A cysteine, set in a Cys-Glu-Pro-Cys motif, is the most distinctive residue at this site. The target is a TlpA disulfide reductase family protein from Ideonella, and motifs of this kind typically carry out thiol-disulfide exchange. Around the motif lie exposed loops, greasy patches and several charged side chains. What does such a surface ask of a binder?

Target sequence: MAALAAAALTSSARAAIVVGKLMPWGQRTTPALQAKALEDGRAVSLTEFSGQVVLLNFWATFCEPCEREMPALNRLLLKYGAQGLKVVGVNCGEMPQRVREFLDERVIFDGLPLLDRSQAQLKAWGIPALPASVLIDRQGRAQAWHVGELNWDAPEVQQVVKDLLAQR

Starting binder, a helical minibinder of 83 residues: MKLTKKERIRKILELAFEIWEENGDKALYIAIFSLEHLLELTEMKSKEEMREYIKKKADGFFDDESIEIIIEIIEELKEKLNQ

Backbone model:
Amino acid sequence: MAALAAAALTSSARAAIVVGKLMPWGQRTTPALQAKALEDGRAVSLTEFSGQVVLLNFWATFCEPCEREMPALNRLLLKYGAQGLKVVGVNCGEMPQRVREFLDERVIFDGLPLLDRSQAQLKAWGIPALPASVLIDRQGRAQAWHVGELNWDAPEVQQVVKDLLAQR
Amino acid sequence: MKLTKKERIRKILELAFEIWEENGDKALYIAIFSLEHLLELTEMKSKEEMREYIKKKADGFFDDESIEIIIEIIEELKEKLNQ
Repeated sequence: MAALAAAALTSSARAAIVVGKLMPWGQRTTPALQAKALEDGRAVSLTEFSGQVVLLNFWATFCEPCEREMPALNRLLLKYGAQGLKVVGVNCGEMPQRVREFLDERVIFDGLPLLDRSQAQLKAWGIPALPASVLIDRQGRAQAWHVGELNWDAPEVQQVVKDLLAQR
Repeated sequence: MKLTKKERIRKILELAFEIWEENGDKALYIAIFSLEHLLELTEMKSKEEMREYIKKKADGFFDDESIEIIIEIIEELKEKLNQ
């Protein structure tokens, strides 16, 4: 029987892959987010961000380009948070203590860190490599994404974020 | 012929998507790496070099059986990049 992620992978493979630019999410459905907050272990889903634009970022502590882009993700949050941007960092497969130490020692990240210890979210969202980011509109629909490090300070990238924030 | 670094990274990403289409569980073995990690691994000359790199980079994240599976996937990527 057909694999559960086949449609999402087919859409990604057919999209023009342009390294360094946000690409349309395409015709794929938006997967559920099911992950636990690092701070207190509570379950987090996309519905708690209804009305807000979400930048969902998949990362790991040993991923150098993930670490490199985190300051820019934090700048985006600081710049657009009052307008409704949330930055949610999904750590892929790592133990909570390792993740806490990394966030305490290596970066300043004011977003919401979540844990995907089973890597079920990597599978559900069809993420083939880290880092990867998905922009989700105020209605909880994935609209754009990128696999690999991205220059989040670039005007054309910020314009995508601004356009999503301008939508109601 | 010779691909630029950017072209090699794009090809690796395309190949990673192909693995997802064929076998999502297999794809998860390499999904935790960056495209740059995968590029470095595909440029290594020996399996022992790859094994040492993975152990050092991921510091206990993978057991020995998983590391061997990852290496076999990297060997597939190397072959396709050279075609």

The structures and the effects of every swap come from computation, with effects read from interface scores; none is measured in a laboratory. Each step alters the incumbent, the best design so far, and is compared with it.

### Step 1: Phe17Tyr and Glu36Gln

What happens when binder helix 1 takes Phe17Tyr and helix 3 takes Glu36Gln?

Result: The modelled interaction gets much weaker, and the incumbent stays. In the incumbent, Phe17 packs against the target's Ile17, Pro128 and Trp145, while Glu36 forms a salt bridge with the target's Arg68, despite the nearby negative charge of the target's Glu149. The model gives no dependable placement for the variant, so its new contacts cannot be read. One likely factor is charge: glutamine is neutral and cannot keep the salt bridge.

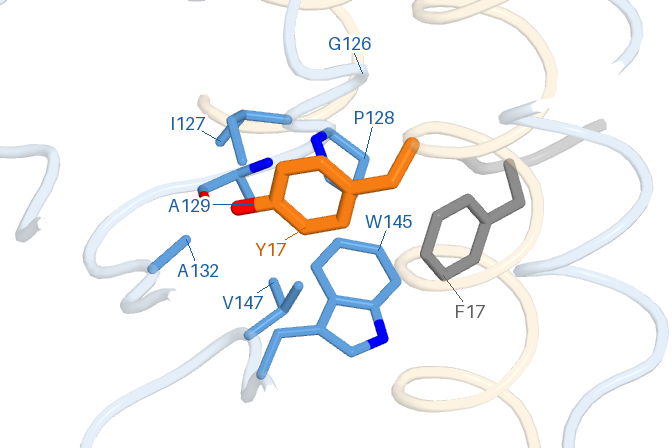
Binder swap Phe17Tyr laid onto the earlier design's pose, with the old side chain gray, the new one orange and target residues, including Pro128 and Trp145, blue. Here and below, any dashes link polar atoms that lie close in one sampled model; the text follows the consensus of the predictions, so the two can differ.

### Step 2: Arg10Ile and Glu21Pro

Does helix 1 of the binder accept Arg10Ile near its start together with Glu21Pro near its end?

Result: This pair is inferior by the score, and the incumbent is kept. Arg10 packs on the target's Ile17 and Glu21 on the target's Thr10; neither replacement holds a steady contact. Binder Trp20 also loses its packing on the target's Gly126. Lost contact fits the weaker prediction, though the two swaps cannot be separated.

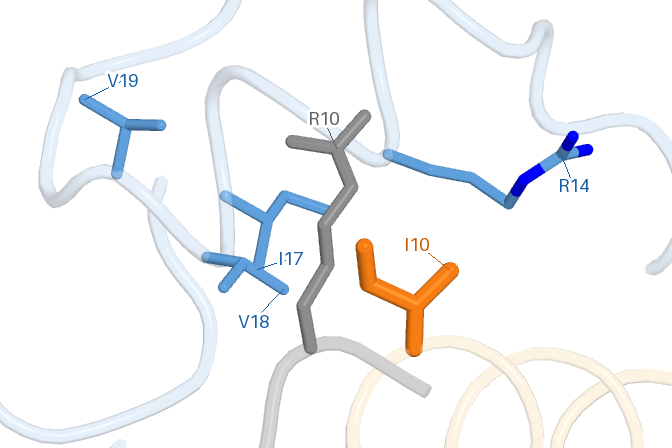
Binder swap Arg10Ile beside target residues Arg14, Ile17, Val18 and Val19.

### Step 3: Asn23Asp and Ile32Pro

Two loop positions change in the binder: Asn23Asp after helix 1 and Ile32Pro before helix 3. How does the pair fare?

Result: It is superior by the score and becomes the new incumbent. The contacts explain this only in part. Residue 23 has no steady target contact before or after. Ile32 packs on the target's Ala60, Phe62, Cys92 and Leu130, whereas Pro32 only grazes Phe62, Gln119, Leu122 and Leu130. Elsewhere, binder His37 gains a hydrogen bond to the backbone of the target's Phe62, which may help. Neither swap can be credited alone.

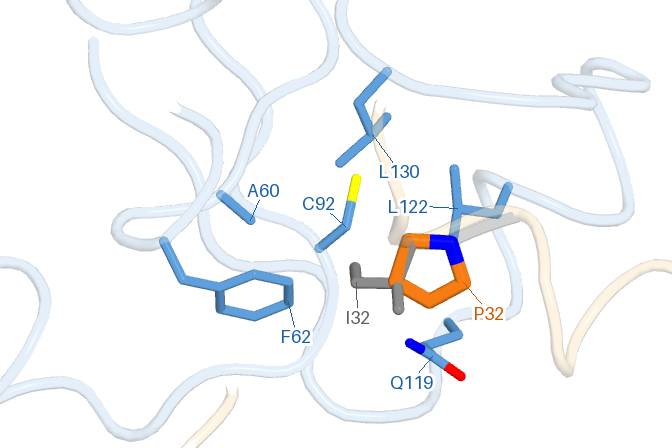
Binder swap Ile32Pro near target residues Ala60, Phe62, Cys92, Gln119, Leu122 and Leu130.

### Step 4: Glu21Pro and Pro32Leu

Now Glu21Pro is tried on the new incumbent, along with Pro32Leu in the loop. Does a larger greasy side chain at position 32 pay off in this company?

Result: No, the modelled interaction becomes far weaker and the incumbent remains. Leu32 does pack more fully, on the target's Phe62, Cys92, Gln119 and Leu122. But Glu21 had a salt bridge with the target's Arg14, and Pro21 merely brushes the target's Ala3. His37 also loses its packing on Phe62 and its hydrogen bond to that residue's backbone. Losing the charge pair probably contributes, since proline carries no charge.

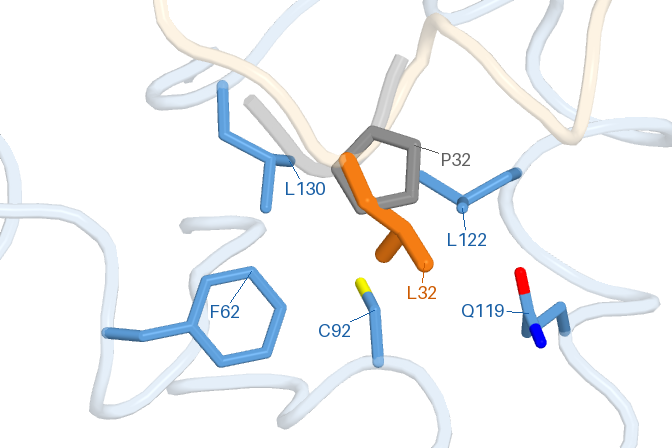
Binder swap Pro32Leu near target residues Phe62, Cys92, Gln119, Leu122 and Leu130.

### Step 5: Ala31Lys and Glu36Arg

Can the binder carry two new positive charges, Ala31Lys at the end of helix 2 and Glu36Arg in helix 3?

Result: By the score this is inferior by a wide margin, so the incumbent stands. Small Ala31 packs on the target's Pro128; Glu36 pairs with the target's Arg68 and packs on Pro65. The variant's placement is too uncertain to show what replaces these contacts. An arginine at position 36 would bring like charge towards Arg68, a plausible penalty.

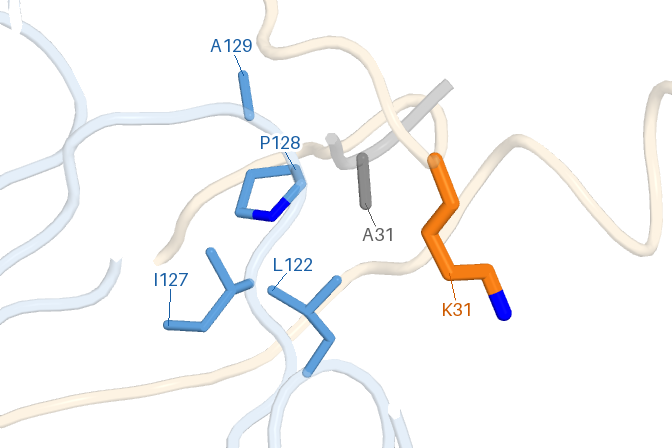
Binder swap Ala31Lys laid onto the earlier design's pose, with target residues Leu122, Ile127, Pro128 and Ala129.

### Step 6: Leu13Val and Glu36Ala

What if both side chains get smaller, through Leu13Val in helix 1 and Glu36Ala in helix 3?

Result: The predicted interaction weakens greatly; the incumbent is unchanged. Leu13 packs on the target's Ile17 and Val147, but the shorter Val13 reaches only Ile17. Ala36 has no steady contact, so the salt bridge with the target's Arg68 is gone. Binder Trp20 also loses its packing on Pro128 and its hydrogen bond to the backbone of Ile127. Reduced size and lost charge are both likely factors, with their shares unknown.

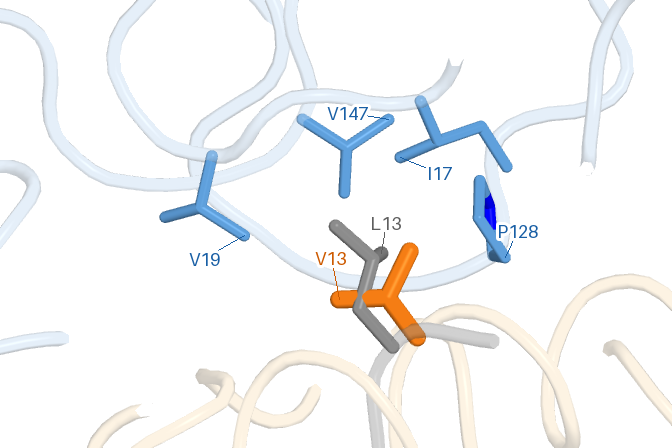
Binder swap Leu13Val near target residues Ile17, Val19, Pro128 and Val147.

### Step 7: Ala16Phe, Ser34Tyr and Phe61Gln

Suppose two small binder residues become aromatic, Ala16Phe in helix 1 and Ser34Tyr in a loop, while Phe61Gln removes an aromatic ring from another loop. Is that a fair exchange?

Result: It is not; the modelled interaction gets much weaker and the incumbent holds. Ala16 lightly touches the target's Pro128, Ser34 packs on Pro65, and Phe61 packs on Phe62, Gly93 and Glu94. No trustworthy arrangement emerges for the replacements. Bulk at the two small positions may be hard to fit, but the three effects remain tangled.

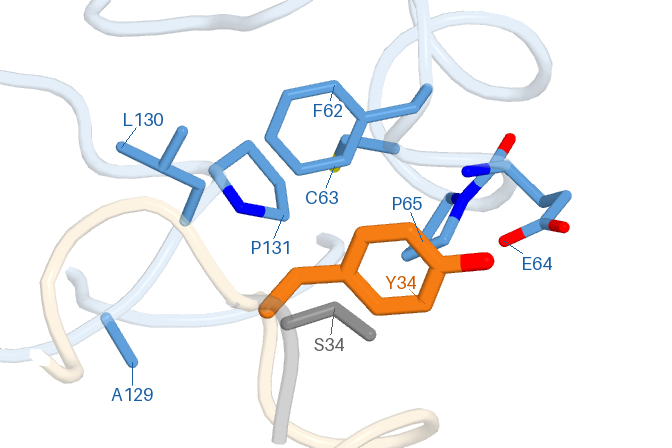
Binder swap Ser34Tyr laid onto the earlier design's pose, with target residues including Phe62, Cys63, Glu64 and Pro65.

### Step 8: Phe17Ile, Ile30Ser and Leu35Phe

How does the binder respond to Phe17Ile in helix 1, Ile30Ser in helix 2 and Leu35Phe in helix 3?

Result: This set scores far below the incumbent, which is retained. Phe17 packs on the target's Arg14, Ile17, Pro128 and Trp145; Ile30 barely meets Pro128; Leu35 packs on Ala129. The variant cannot be placed with confidence, so the contacts do not say which swap matters most.

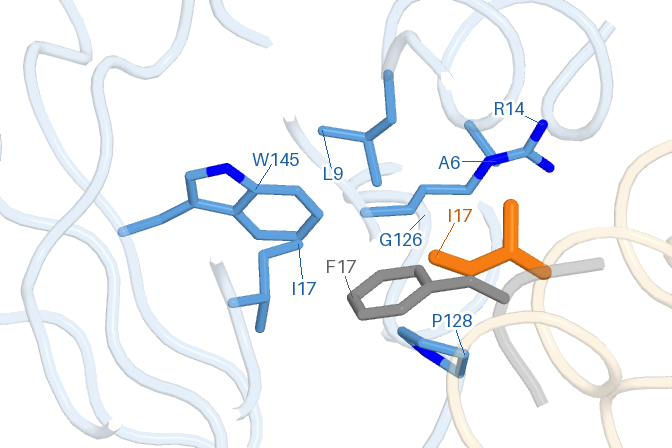
Binder swap Phe17Ile near target residues including Arg14, Ile17, Pro128 and Trp145.

### Step 9: Ala16Lys, Asp25Glu and Phe33Tyr

Here Ala16Lys adds charge to helix 1, Asp25Glu lengthens an acid in helix 2, and Phe33Tyr adds a hydroxyl in a loop. Does the binder tolerate all three?

Result: The prediction is much weaker, leaving the incumbent in place. Ala16 touches the target's Pro128 lightly, Asp25 makes a salt bridge with Lys123, and Phe33 pairs backbone to backbone with Leu130. The new pose is unreliable. Placing a long, charged lysine where a small alanine meets a proline is one possible cost.

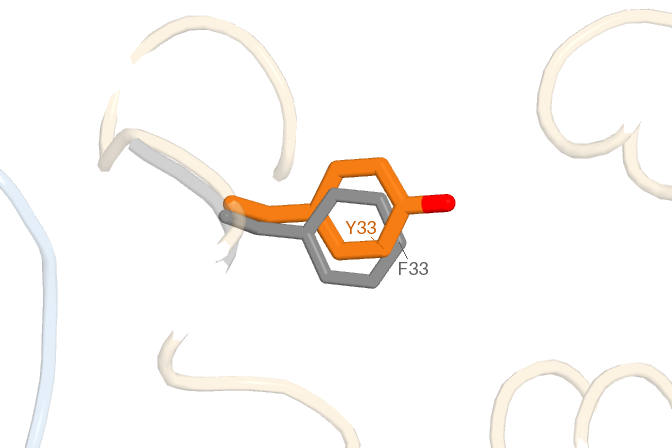
Binder swap Phe33Tyr, with no target residue close enough to be drawn.

### Step 10: Pro32Asp and Glu36Ala

Can an acid at loop position 32, through Pro32Asp, go together with Glu36Ala in helix 3?

Result: The pair is clearly inferior by the score, by a large margin, and the incumbent survives. Asp32 actually gains contact, packing on the target's Phe62 and hydrogen bonding to Gln119. Yet Ala36 gives up the salt bridge with the target's Arg68, and His37 loses its packing and backbone hydrogen bond at Phe62. The missing charge pair is a reasonable suspect, not a proven one.

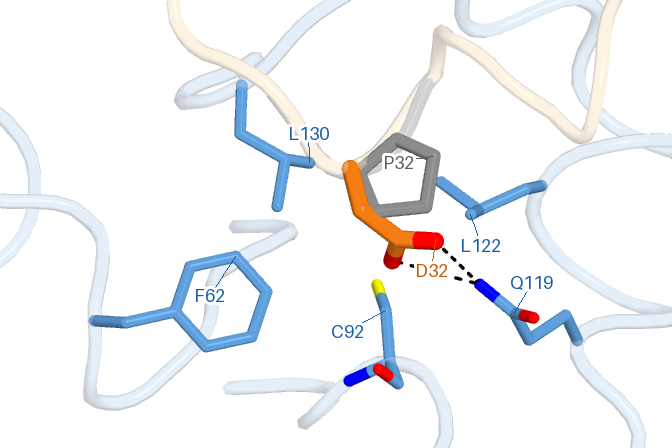
Binder swap Pro32Asp near target residues Phe62, Cys92, Gln119, Leu122 and Leu130.

### Step 11: Ala16Ser, Pro32Ala and Phe61Val

Are three modest swaps, Ala16Ser in helix 1 and Pro32Ala and Phe61Val in loops, gentle enough to pass?

Result: The modelled interaction still gets much weaker, and the incumbent stays. Ser16 and Ala32 keep roughly the same light contacts as before. Phe61 loses more: Val61 packs on the target's Phe62 but no longer on Gly93 or Glu94, as expected of a smaller side chain. Binder Phe33 gains packing on Phe62, while Trp20 loses Pro128 and its hydrogen bond to the backbone of Ile127.

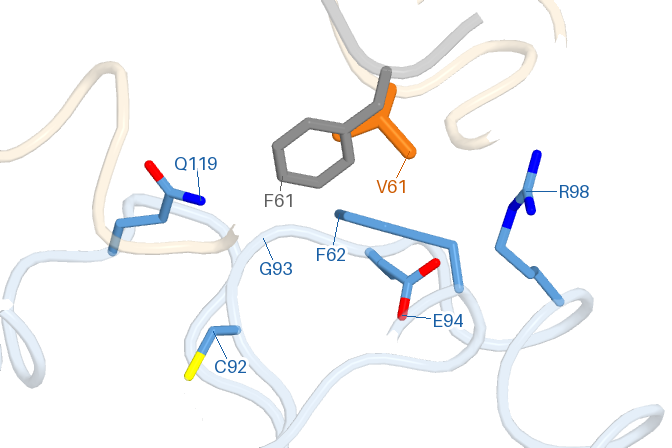
Binder swap Phe61Val near target residues including Phe62, Gly93, Glu94 and Arg98.

### Step 12: Phe17Met, Trp20Ile and His37Gln

Helix 1 trades two aromatic residues for aliphatic ones, Phe17Met and Trp20Ile, and helix 3 takes His37Gln. Is aromaticity needed here?

Result: The score hardly moves, so the incumbent is not replaced. Met17 keeps the target's Pro128 and Trp145 but drops Arg14 and Ile17. Ile20 keeps Gly126 and Pro128, losing Lys123 and the hydrogen bond to the backbone of Ile127. Gln37 retains the hydrogen bond to the backbone of Phe62, without the one to Glu64. New packing by binder Leu13, Pro32 and Leu35 may offset these losses.

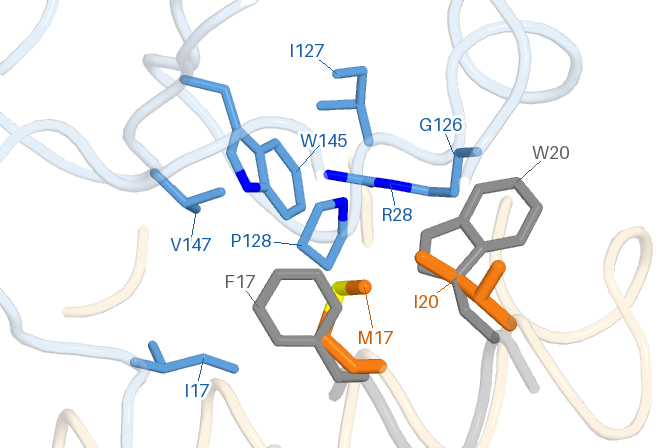
Binder swaps Phe17Met and Trp20Ile near target residues including Ile17, Gly126, Pro128 and Trp145.

### Step 13: Phe17Tyr, Leu35Tyr and Ala58Ser

What do three added hydroxyl groups do, with Phe17Tyr in helix 1, Leu35Tyr in helix 3 and Ala58Ser in helix 4?

Result: They leave the design far inferior by the score; the incumbent continues. Tyr17 keeps the target's Ile17 and Pro128 but loses Arg14 and Trp145. Tyr35 moves from Ala129 to Gly148. Ser58 gives up packing on Phe62, while its backbone hydrogen bonds to Arg98. Binder Trp20 loses its contacts with Lys123, Ile127 and Pro128. Tyrosine's extra size may disturb the fit at position 35.

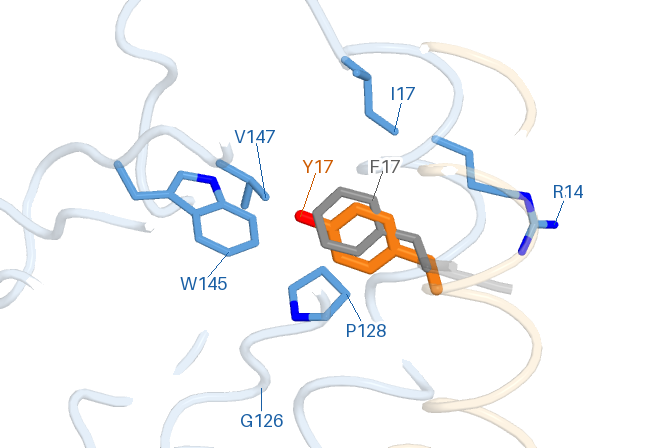
Binder swap Phe17Tyr near target residues including Arg14, Ile17, Pro128 and Trp145.

### Step 14: Phe17Lys and Glu21Leu

Can helix 1 swap a ring for a charge, Phe17Lys, and a charge for a greasy side chain, Glu21Leu?

Result: There is no real change in the prediction, and the incumbent keeps its place. Lys17 still packs on the target's Pro128 and Trp145, perhaps through the greasy part of its long chain. Leu21 has no steady contact, so the salt bridge with Arg14 disappears. That loss is evidently tolerable in this pairing.

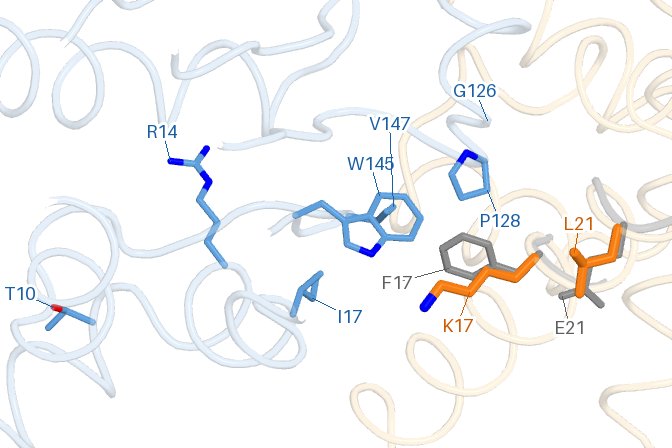
Binder swaps Phe17Lys and Glu21Leu near target residues including Thr10, Arg14, Pro128 and Trp145.

### Step 15: Trp20Ala, Ala31Ile and Glu36Lys

How does the binder cope with Trp20Ala in helix 1, Ala31Ile in helix 2 and Glu36Lys in helix 3?

Result: Badly, on the computed score: the interaction is much weaker and the incumbent stays. Trp20 packs on the target's Lys123, Gly126 and Pro128 and hydrogen bonds to the backbone of Ile127; Ala31 also packs on Pro128; Glu36 pairs with Arg68. The replacements have no settled pose. Lysine at position 36 would set positive charge against Arg68, a likely contributor.

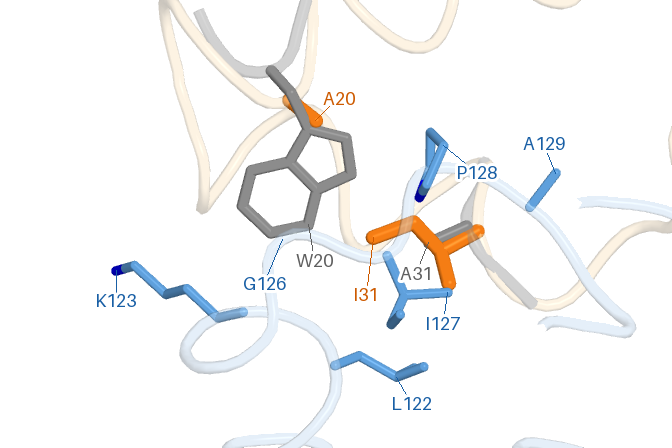
Binder swaps Ala31Ile and Trp20Ala near target residues including Leu122, Lys123, Ile127 and Pro128.

### Step 16: Glu21Gln, Asp25Glu and Phe61Leu

Do three conservative swaps, Glu21Gln in helix 1, Asp25Glu in helix 2 and Phe61Leu in a loop, preserve the interface?

Result: Not fully; the set is inferior by the score, and the incumbent remains. Glu25 keeps the salt bridge with the target's Lys123. Gln21, being neutral, loses the one with Arg14. Leu61 packs on Phe62, Glu94 and Arg98 but leaves Gly93, while binder Phe33 gains packing on Phe62. The contacts do not settle which swap costs most.

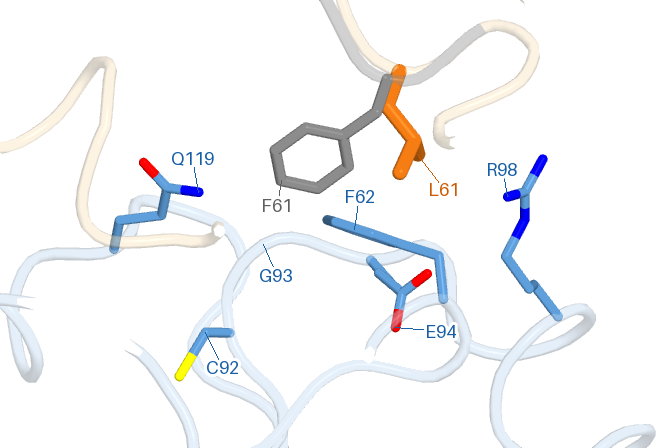
Binder swap Phe61Leu near target residues including Phe62, Gly93, Glu94 and Arg98.

### Step 17: Arg10Gln, Phe17Gln and Trp20Val

Three swaps reshape helix 1: Arg10Gln, Phe17Gln and Trp20Val. Can it give up a charge and two aromatic rings at once?

Result: Yes, the modelled interaction gets stronger, and this design becomes the incumbent. Gln10 hydrogen bonds to the backbones of the target's Ile17 and Val19 and packs on Val19, where Arg10 made only light contact. Gln17 keeps just Ile17. Val20 holds Gly126 and Pro128 without tryptophan's other contacts. Binder Ala16 now packs on Pro128, and Ala31 and Pro32 on Leu122. Smaller side chains may allow this closer packing, but the credit belongs to the set.

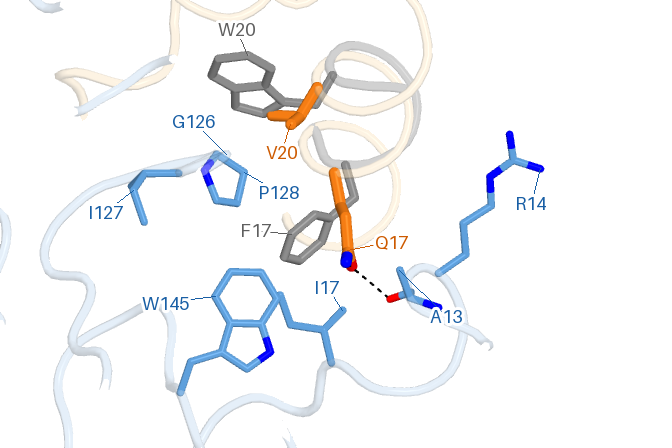
Binder swaps Phe17Gln and Trp20Val near target residues including Arg14, Ile17, Pro128 and Trp145.

### Step 18: Glu14Met, Leu35Tyr and Lys57Asp

What follows from Glu14Met in helix 1, Leu35Tyr in helix 3 and Lys57Asp in helix 4?

Result: The predicted interaction is much weaker, and the incumbent stands. Met14 loses even the faint touch Glu14 had on the target's Ile17. Tyr35 shifts from Ala129 to Gly148. Lys57 had a salt bridge with Glu64; Asp57 only grazes Phe62. Putting an acid near Glu64 reverses a favorable charge pairing, a probable part of the cost. A few new contacts, such as Phe61 on Gln119, do not make up for it.

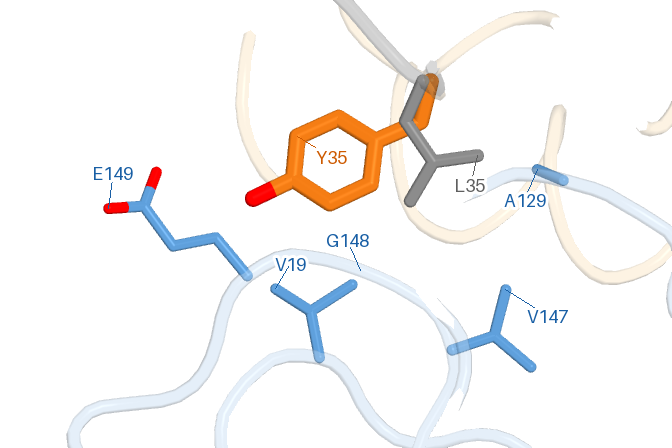
Binder swap Leu35Tyr near target residues Val19, Ala129, Val147, Gly148 and Glu149.

### What this target wants

The best design overall is the one from step 17, predicted to be far stronger than the start. It carries Arg10Gln, Phe17Gln, Trp20Val, Asn23Asp and Ile32Pro.

Final binder: MKLTKKERIQKILELAQEIVEEDGDKALYIAPFSLEHLLELTEMKSKEEMREYIKKKADGFFDDESIEIIIEIIEELKEKLNQ

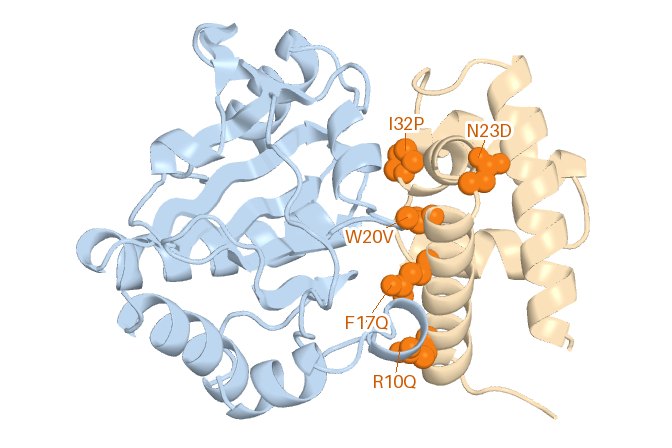
The whole final complex, with the target pale blue, the binder pale orange and the side chains that differ from the start shown as orange spheres.

Which positions carry the interface? The predictions favor an acid at binder position 36, facing the target's Arg68: glutamine, alanine, lysine and arginine there all appear in much weaker sets, though never alone. They also favor keeping Lys57 opposite Glu64. An acid at position 21, facing Arg14, looks useful but not essential, since leucine there belongs to a pair that holds level. Asp25 pairs with Lys123, and glutamate can keep that bridge, but its own effect is unresolved.

What suits the greasy surface around the target's Ile17 and Pro128? On helix 1, position 10 does well with glutamine. Position 17 is permissive, with methionine, lysine and glutamine all found in sets that hold or improve. Position 20 accepts valine or isoleucine, while alanine appears only in a much weaker set. Leu13 is better left at full size, on the evidence of one mixed step.

What should be avoided? The predictions disfavor sets that replace the small Ala16 or Ala31, make Leu35 aromatic, or replace Phe61, which packs beside the target's Phe62. They also favor proline at position 32, since leucine, aspartate and alanine all fall in weaker sets even when their contacts look as good or better. Because every step combines swaps, these are leanings to test one at a time, not settled rules.